# Side-chain swaps in a nanobody against a Granulicella death on curing protein

The site on the death on curing protein from Granulicella posed a mixed chemical problem. Its largely helical surface set nonpolar side chains among charged ones, so a binder had to cover greasy patches without burying charges unpaired.

Target sequence: MIWRFLTVENIIALQAEQIDLYGGSHGLRDFGLLESAVSRAKNKVNYEPDATVPQVAASLSWGLVKNHAFIDGNKRIGLVSLIVFLGANGYRSVKSPMEESAMVLRAAASEITEDEWTAWVERSVAPLA

Starting nanobody (VHH): QVQLQESGGGLVQAGDSLRLSCAASGRTIIPLRDGWFRQAPGKEREFVAGIASRFPKTHYADFVKGRFTISRDNVKNTVYLQMNSLKPEDTAVYYCAAKGIVVWEGELTLTRYWGQGTQVTVSS

This is the structural model for those sequences.
Amino acid sequence: MIWRFLTVENIIALQAEQIDLYGGSHGLRDFGLLESAVSRAKNKVNYEPDATVPQVAASLSWGLVKNHAFIDGNKRIGLVSLIVFLGANGYRSVKSPMEESAMVLRAAASEITEDEWTAWVERSVAPLA
Amino acid sequence: QVQLQESGGGLVQAGDSLRLSCAASGRTIIPLRDGWFRQAPGKEREFVAGIASRFPKTHYADFVKGRFTISRDNVKNTVYLQMNSLKPEDTAVYYCAAKGIVVWEGELTLTRYWGQGTQVTVSS
Repeated sequence: MIWRFLTVENIIALQAEQIDLYGGSHGLRDFGLLESAVSRAKNKVNYEPDATVPQVAASLSWGLVKNHAFIDGNKRIGLVSLIVFLGANGYRSVKSPMEESAMVLRAAASEITEDEWTAWVERSVAPLA
Repeated sequence: QVQLQESGGGLVQAGDSLRLSCAASGRTIIPLRDGWFRQAPGKEREFVAGIASRFPKTHYADFVKGRFTISRDNVKNTVYLQMNSLKPEDTAVYYCAAKGIVVWEGELTLTRYWGQGTQVTVSS
């Protein structure tokens, strides 16, 4: 399998887009926290050879939500990065934007665990046709 | 290469409705936002309506508020513009636009794309 990873530059551009759409402050609070979140995907693939695309996407998005590397838009970046990672790797979400938002909010508020987040992602995707 | 294809334009009478559609081909765009613009003869291209792909939020130009509705079908990857109560002043070429991530030769790039446009003509 050929993996398509999001770069730090990709995530910064996505955050800027979310700020332009919804308002808030541009900018990165902590580059190291961003690098750490982005590295989760490659690390998971490297150390877990049986990891699936939904599992790797969930690890990336969880890190972006929980590490809180940007001044604003961390929840939005978590969801957007999940969707982009899935799409780049041959999957799409089958859940409504409303359900997606609700689950990201629960993740940010620590109302679900990372394992519960991953399980939700796994049952929320279908292959791209 | 990603291409956007508009459909649904045509000639109608004042007061009629039309529904424009915009479909992406090329299968490599992951959309973040979509929009409709229009250009009447002798005028600049102007914004009509926009919709964000996730955490949906719609925006409308003042001149069309209340008459037009933008929507998105994420399953079909298609954006719609429902235009009601059309006026002769709405006569223009309507362009869809998308901004999203494109996968090209293993790289991911945030890019904007435009359609070729569809003519809407509203007779009095």

Numbering ran sequentially along each chain, not by an antibody scheme. All three binding loops, CDR1 to CDR3, met the target at the start. In each round, a script chose swaps and applied them to the running best. All structures and outcomes here came from computational prediction, and real binding may differ.

1. The swaps R54->K in CDR2 and L110->E in CDR3 greatly reduced predicted binding. Binder R54 had formed a salt bridge with target E100, and binder L110 had rested on target A13. The variant could not be placed reliably. Lysine's shorter reach or a new acid near target E17 may have been responsible, but the two were not separated.

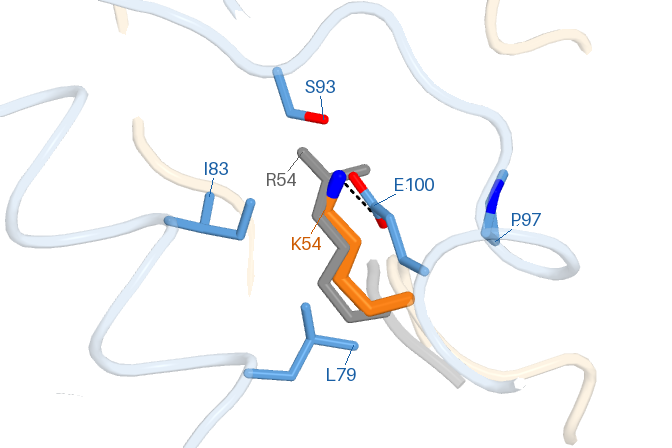
The R54->K swap near target I83, P97 and E100, with the old side chain gray, the new one orange and target residues blue. In every panel, a dashed line is a polar contact in that particular model; a bond that most other predictions lack is treated as absent in the text.

2. With I30->S, R33->V, R54->F and L108->M, the variant ranked far worse than the start. Its position on the target was uncertain. Neither valine nor phenylalanine could reproduce the arginines' salt bridges to target E17 and E100, and serine offered little to the nonpolar patch at target I83 and V84. Any of these losses could have mattered, as could the more flexible methionine.

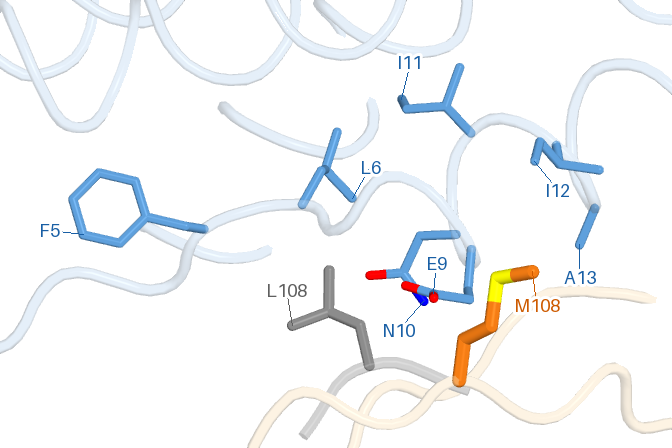
The L108->M swap near target F5, L6 and N10, with the variant laid onto the earlier design's pose.

3. Pairing I30->E with A52->I sharply reduced predicted binding. Binder I30 had covered target I83, V84 and G87, while binder A52 had sat against target L21. No dependable complex emerged. Glutamate would probably be costly to bury on that uncharged patch, and isoleucine may have crowded a space that fitted alanine.

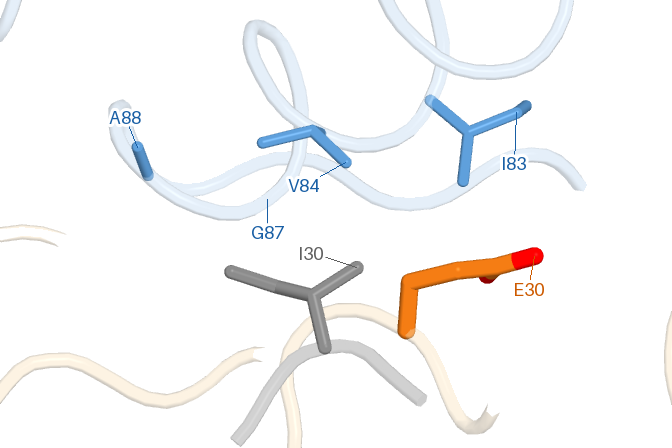
The I30->E swap beside target I83, V84, G87 and A88.

4. The combination of L32->I, R33->Y, F55->Y and L108->W ranked far worse. Without a trustworthy placement, only the old contacts offered clues. Tyrosine removed the binder charge that had paired with target E17, and tryptophan may have been too bulky where binder L108 had lain against target L6 and A88.

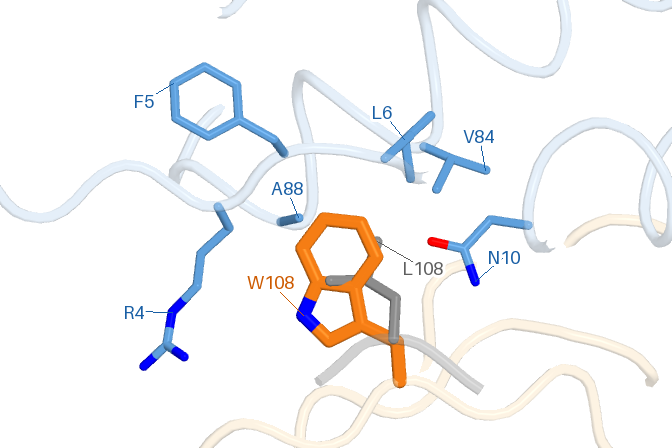
The L108->W swap among target L6, N10, V84 and A88.

5. Predicted binding was much reduced by A52->M, F55->H and L108->I. The binding geometry was left unresolved. Methionine demanded more room beside target L21, and histidine was more polar than the ring that had touched target Y22, R76, L79 and S101. Isoleucine kept leucine's size but moved its branch point. No single swap could be blamed.

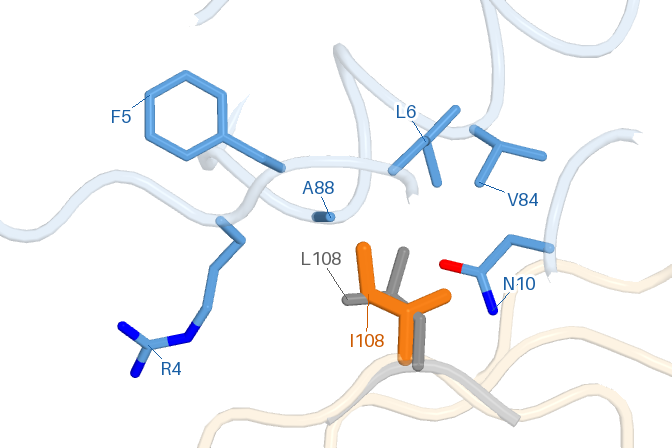
The L108->I swap with target R4, L6, N10 and A88.

6. A variant carrying R33->K and L108->N ranked far worse, leaving the start as the running best. Its contacts could not be assigned with confidence. Lysine kept the positive charge but might have reached target E17 and L21 less well than arginine. Asparagine put a polar amide where leucine had covered target L6 and A88, plausibly a poor match.

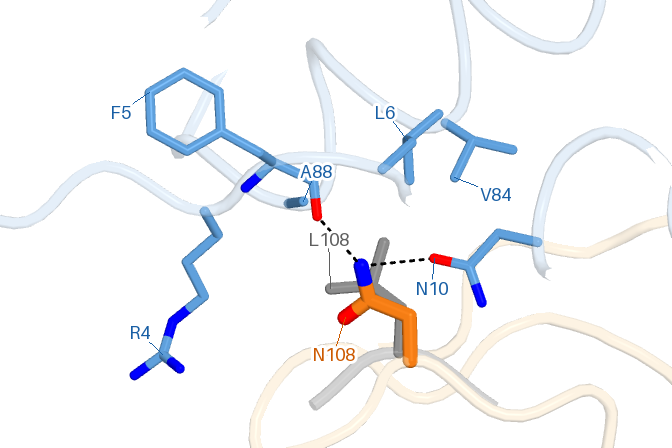
The L108->N swap near target L6, N10 and A88.

7. The swaps A52->G and L110->F reduced predicted binding. Phenylalanine extended the contact from target A13 to L14 and E17, and binder H59 gained a hydrogen bond to the backbone of target L21. However, glycine only grazed target L21 and Y22. Binder I30 also lost target I83, and binder L108, though now lying against target N10, lost its backbone hydrogen bond there and its contact with A88. These losses apparently outweighed the gains.

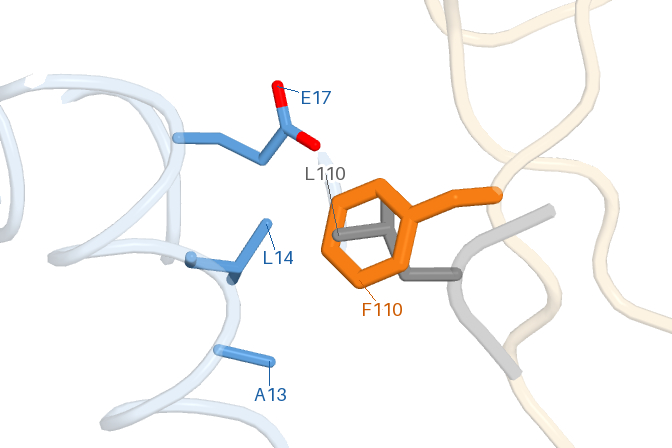
The L110->F swap facing target A13, L14 and E17.

8. Together, K57->R, I101->W and L108->G ranked worse than the start. Arginine lay against target Y22 as lysine had. Tryptophan kept the contacts with target L14 and V84 and reached L6 and N10, which binder L108 had previously engaged. Glycine made no lasting contact, and binder L32 lost target L14. The larger ring seemed not to compensate for the missing leucine.

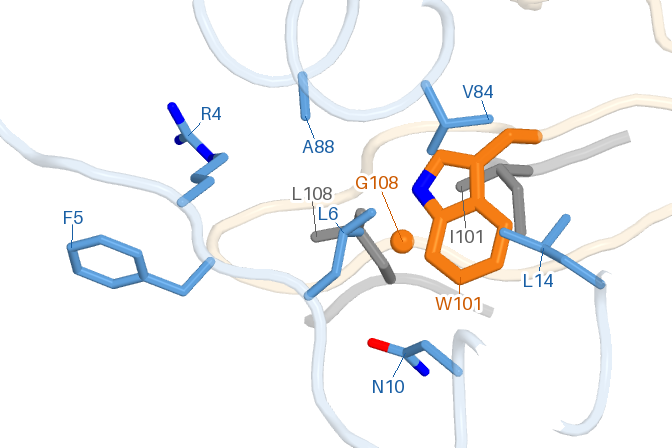
The I101->W and L108->G swaps with target L6, N10, L14 and V84.

9. Introducing F55->Y, K99->T, L108->Y and L110->R strongly reduced predicted binding. No credible arrangement of the two proteins was obtained. Threonine could not replace the salt bridge from binder K99 to target E17, while two leucines on nonpolar surfaces gave way to larger, more polar residues. Either kind of change may have contributed.

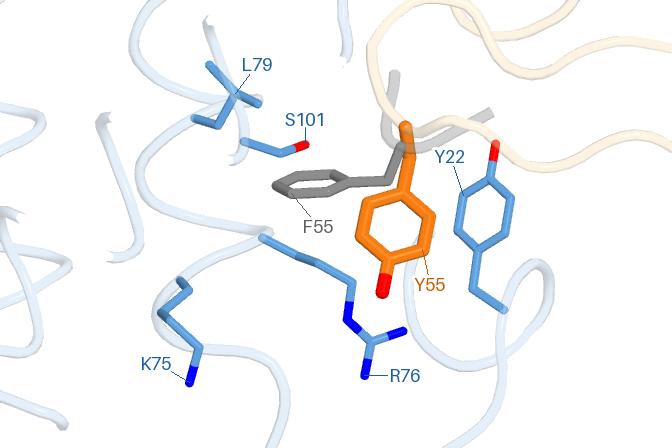
The F55->Y swap near target Y22, R76, L79 and S101.

10. With I29->V, I30->L and L108->I, predicted binding was greatly improved, and the variant became the running best. Binder V29 settled onto target V84 and G87, whereas I29 had made no stable contact. Binder L30 now met target V80 and V84 instead of I83, V84 and G87. Binder I108 kept the backbone hydrogen bond to target N10 and the contacts with L6 and A88, while adding packing against R4, N10 and V84. In CDR2, R54 traded target I83 for P97, and F55 left target L79 and S101. Reshaped aliphatic side chains probably fitted better around target V84, although the credit belonged to the set.

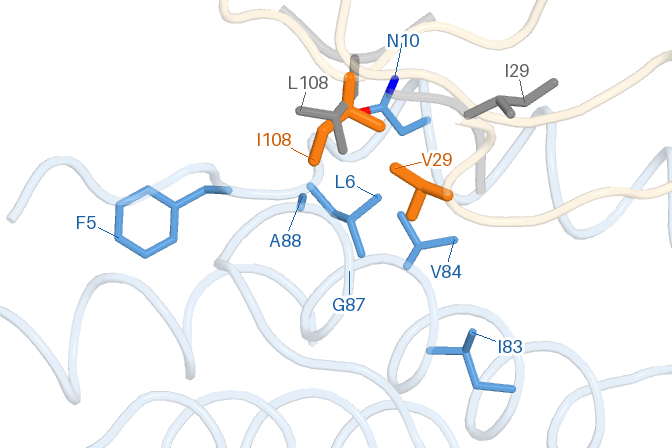
The L108->I and I29->V swaps with target L6, N10, V84, G87 and A88.

11. Adding K57->V and I101->V gave a design that ranked better, and both swaps were carried forward. In the running best, binder K57 had only brushed target L21 and Y22, but valine sat against Y22. Binder V101 kept target V84 while giving up L14, and binder R54 recovered a backbone hydrogen bond to target Y22. A compact nonpolar group may have suited the tyrosine ring better than a flexible charged chain, though neither swap was tested alone.

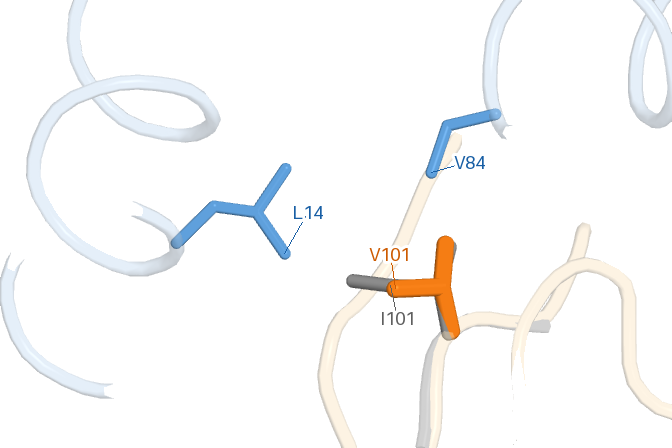
The I101->V swap beside target L14 and V84.

12. The set V29->M, V57->S and K99->R ranked far worse than the running best. The modelled complex was too uncertain to interpret. Methionine may have overfilled the space at target V84 and G87, serine offered less nonpolar surface to target Y22, and arginine may have altered the pairing with target E17 despite keeping the charge.

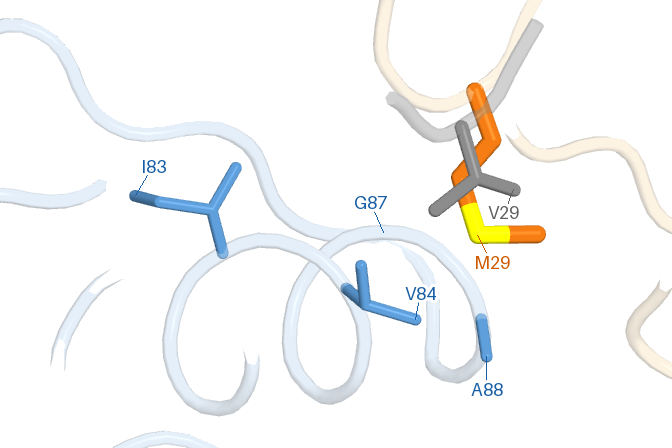
The V29->M swap near target I83, V84, G87 and A88.

13. Predicted binding was reduced after V57->G and V103->I. Isoleucine kept the contact with target A88 and added R4, but glycine no longer held target Y22. Binder A52 also lost target L21, binder R54 lost its backbone hydrogen bond to target Y22, and binder L30 lost target V80. This pattern suggested that removing the side chain at binder position 57 loosened CDR2.

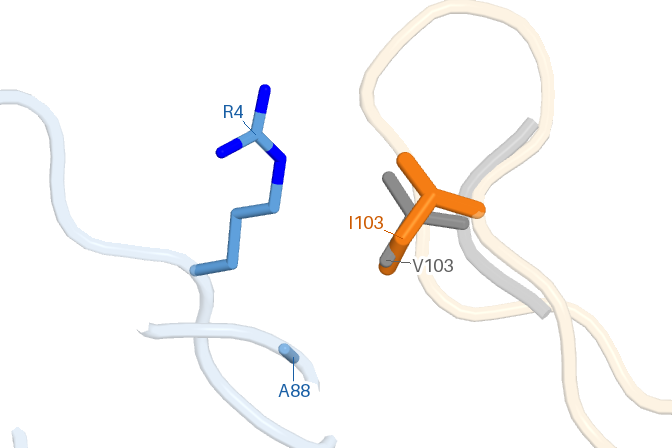
The V103->I swap with target R4 and A88.

14. The swaps F55->G, G100->A, V103->I and T111->K improved predicted binding, and all were kept. Binder I103 again reached target R4 as well as A88, this time with binder V57 intact. Binder G55 gave up the ring's contacts with target Y22 and P97, binder A100 and K111 made no persistent contact, and binder L30 lost target V80. The contacts thus explained the gain poorly. Altered loop flexibility was a possible cause, and the phenylalanine was dispensable in this setting.

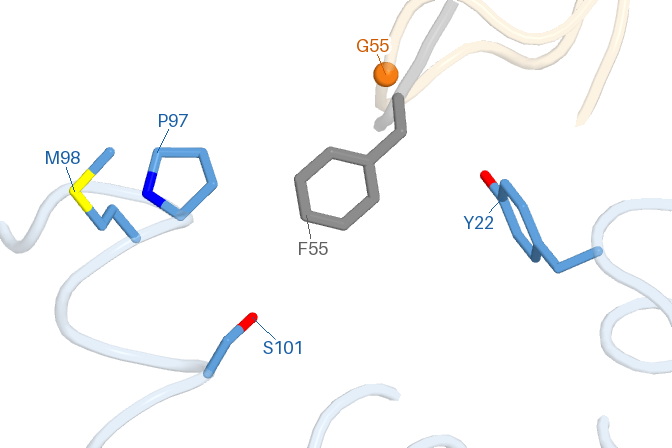
The F55->G swap near target Y22, P97, M98 and S101.

15. A design with L32->I, R33->A, I103->Y and I108->L ranked far worse and was not kept. Binder A33 still touched target L21 but had no salt bridge to E17, and binder I32 only skimmed target L14. Binder L108 lacked isoleucine's contacts with target R4 and F5, while binder L110 shifted from target A13 and L14 to E17. Binder Y103 formed a hydrogen bond with target R4 but left A88. That bond apparently could not offset the lost charge pair and poorer nonpolar fit.

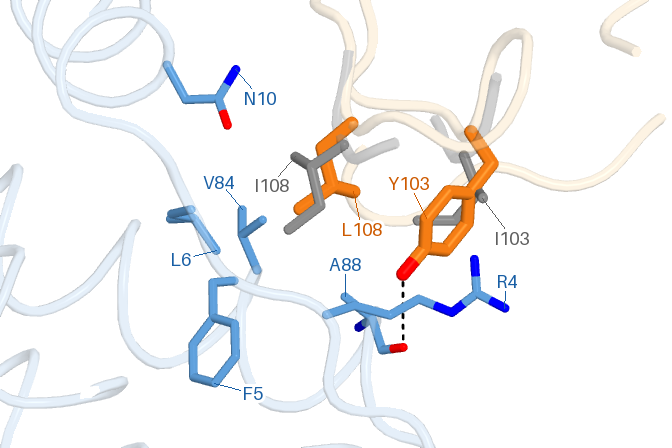
The I108->L and I103->Y swaps among target R4, F5, L6 and A88.

The overall best was the design from round 14, which ranked far better than the start and had a confidently predicted interface. It carried I29->V, I30->L, F55->G, K57->V, G100->A, I101->V, V103->I, L108->I and T111->K.

Final sequence: QVQLQESGGGLVQAGDSLRLSCAASGRTVLPLRDGWFRQAPGKEREFVAGIASRGPVTHYADFVKGRFTISRDNVKNTVYLQMNSLKPEDTAVYYCAAKAVVIWEGEITLKRYWGQGTQVTVSS

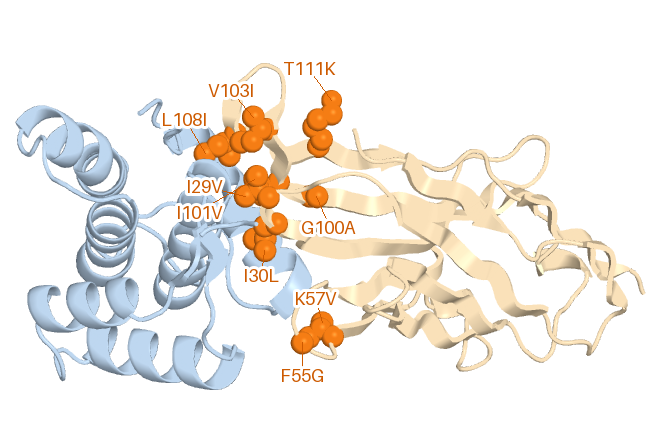
The whole final complex, with the target pale blue, the binder pale orange and side chains that differ from the start as orange spheres.

The predictions favored branched aliphatic side chains over the target's nonpolar surface. Binder V29, L30, V101, I103 and I108 gathered around target V84 and A88, with I108 also spanning target R4 to L6 and keeping a backbone hydrogen bond to N10. Binder L32 and L110 covered target L14, while the compact binder A52 and V57 fitted the patch at target L21 and Y22, supported by hydrogen bonds from binder R54 and H59. The favored designs also retained positive partners for the target's acids: binder R33 and K99 for E17, and binder R54 for E100, despite the like charge of nearby target R76.

Because swaps always came in groups, the cautions remained inferences. The predictions disfavored designs that replaced those basic residues, even conservatively, put polar groups at binder positions 30, 108 or 110, or cut positions 52, 57 or 108 down to glycine. Designs with larger residues at 52 or aromatic rings at 101, 103, 108 or 110 also ranked worse. Overall, the predictions favored close aliphatic fit and intact salt bridges over added bulk.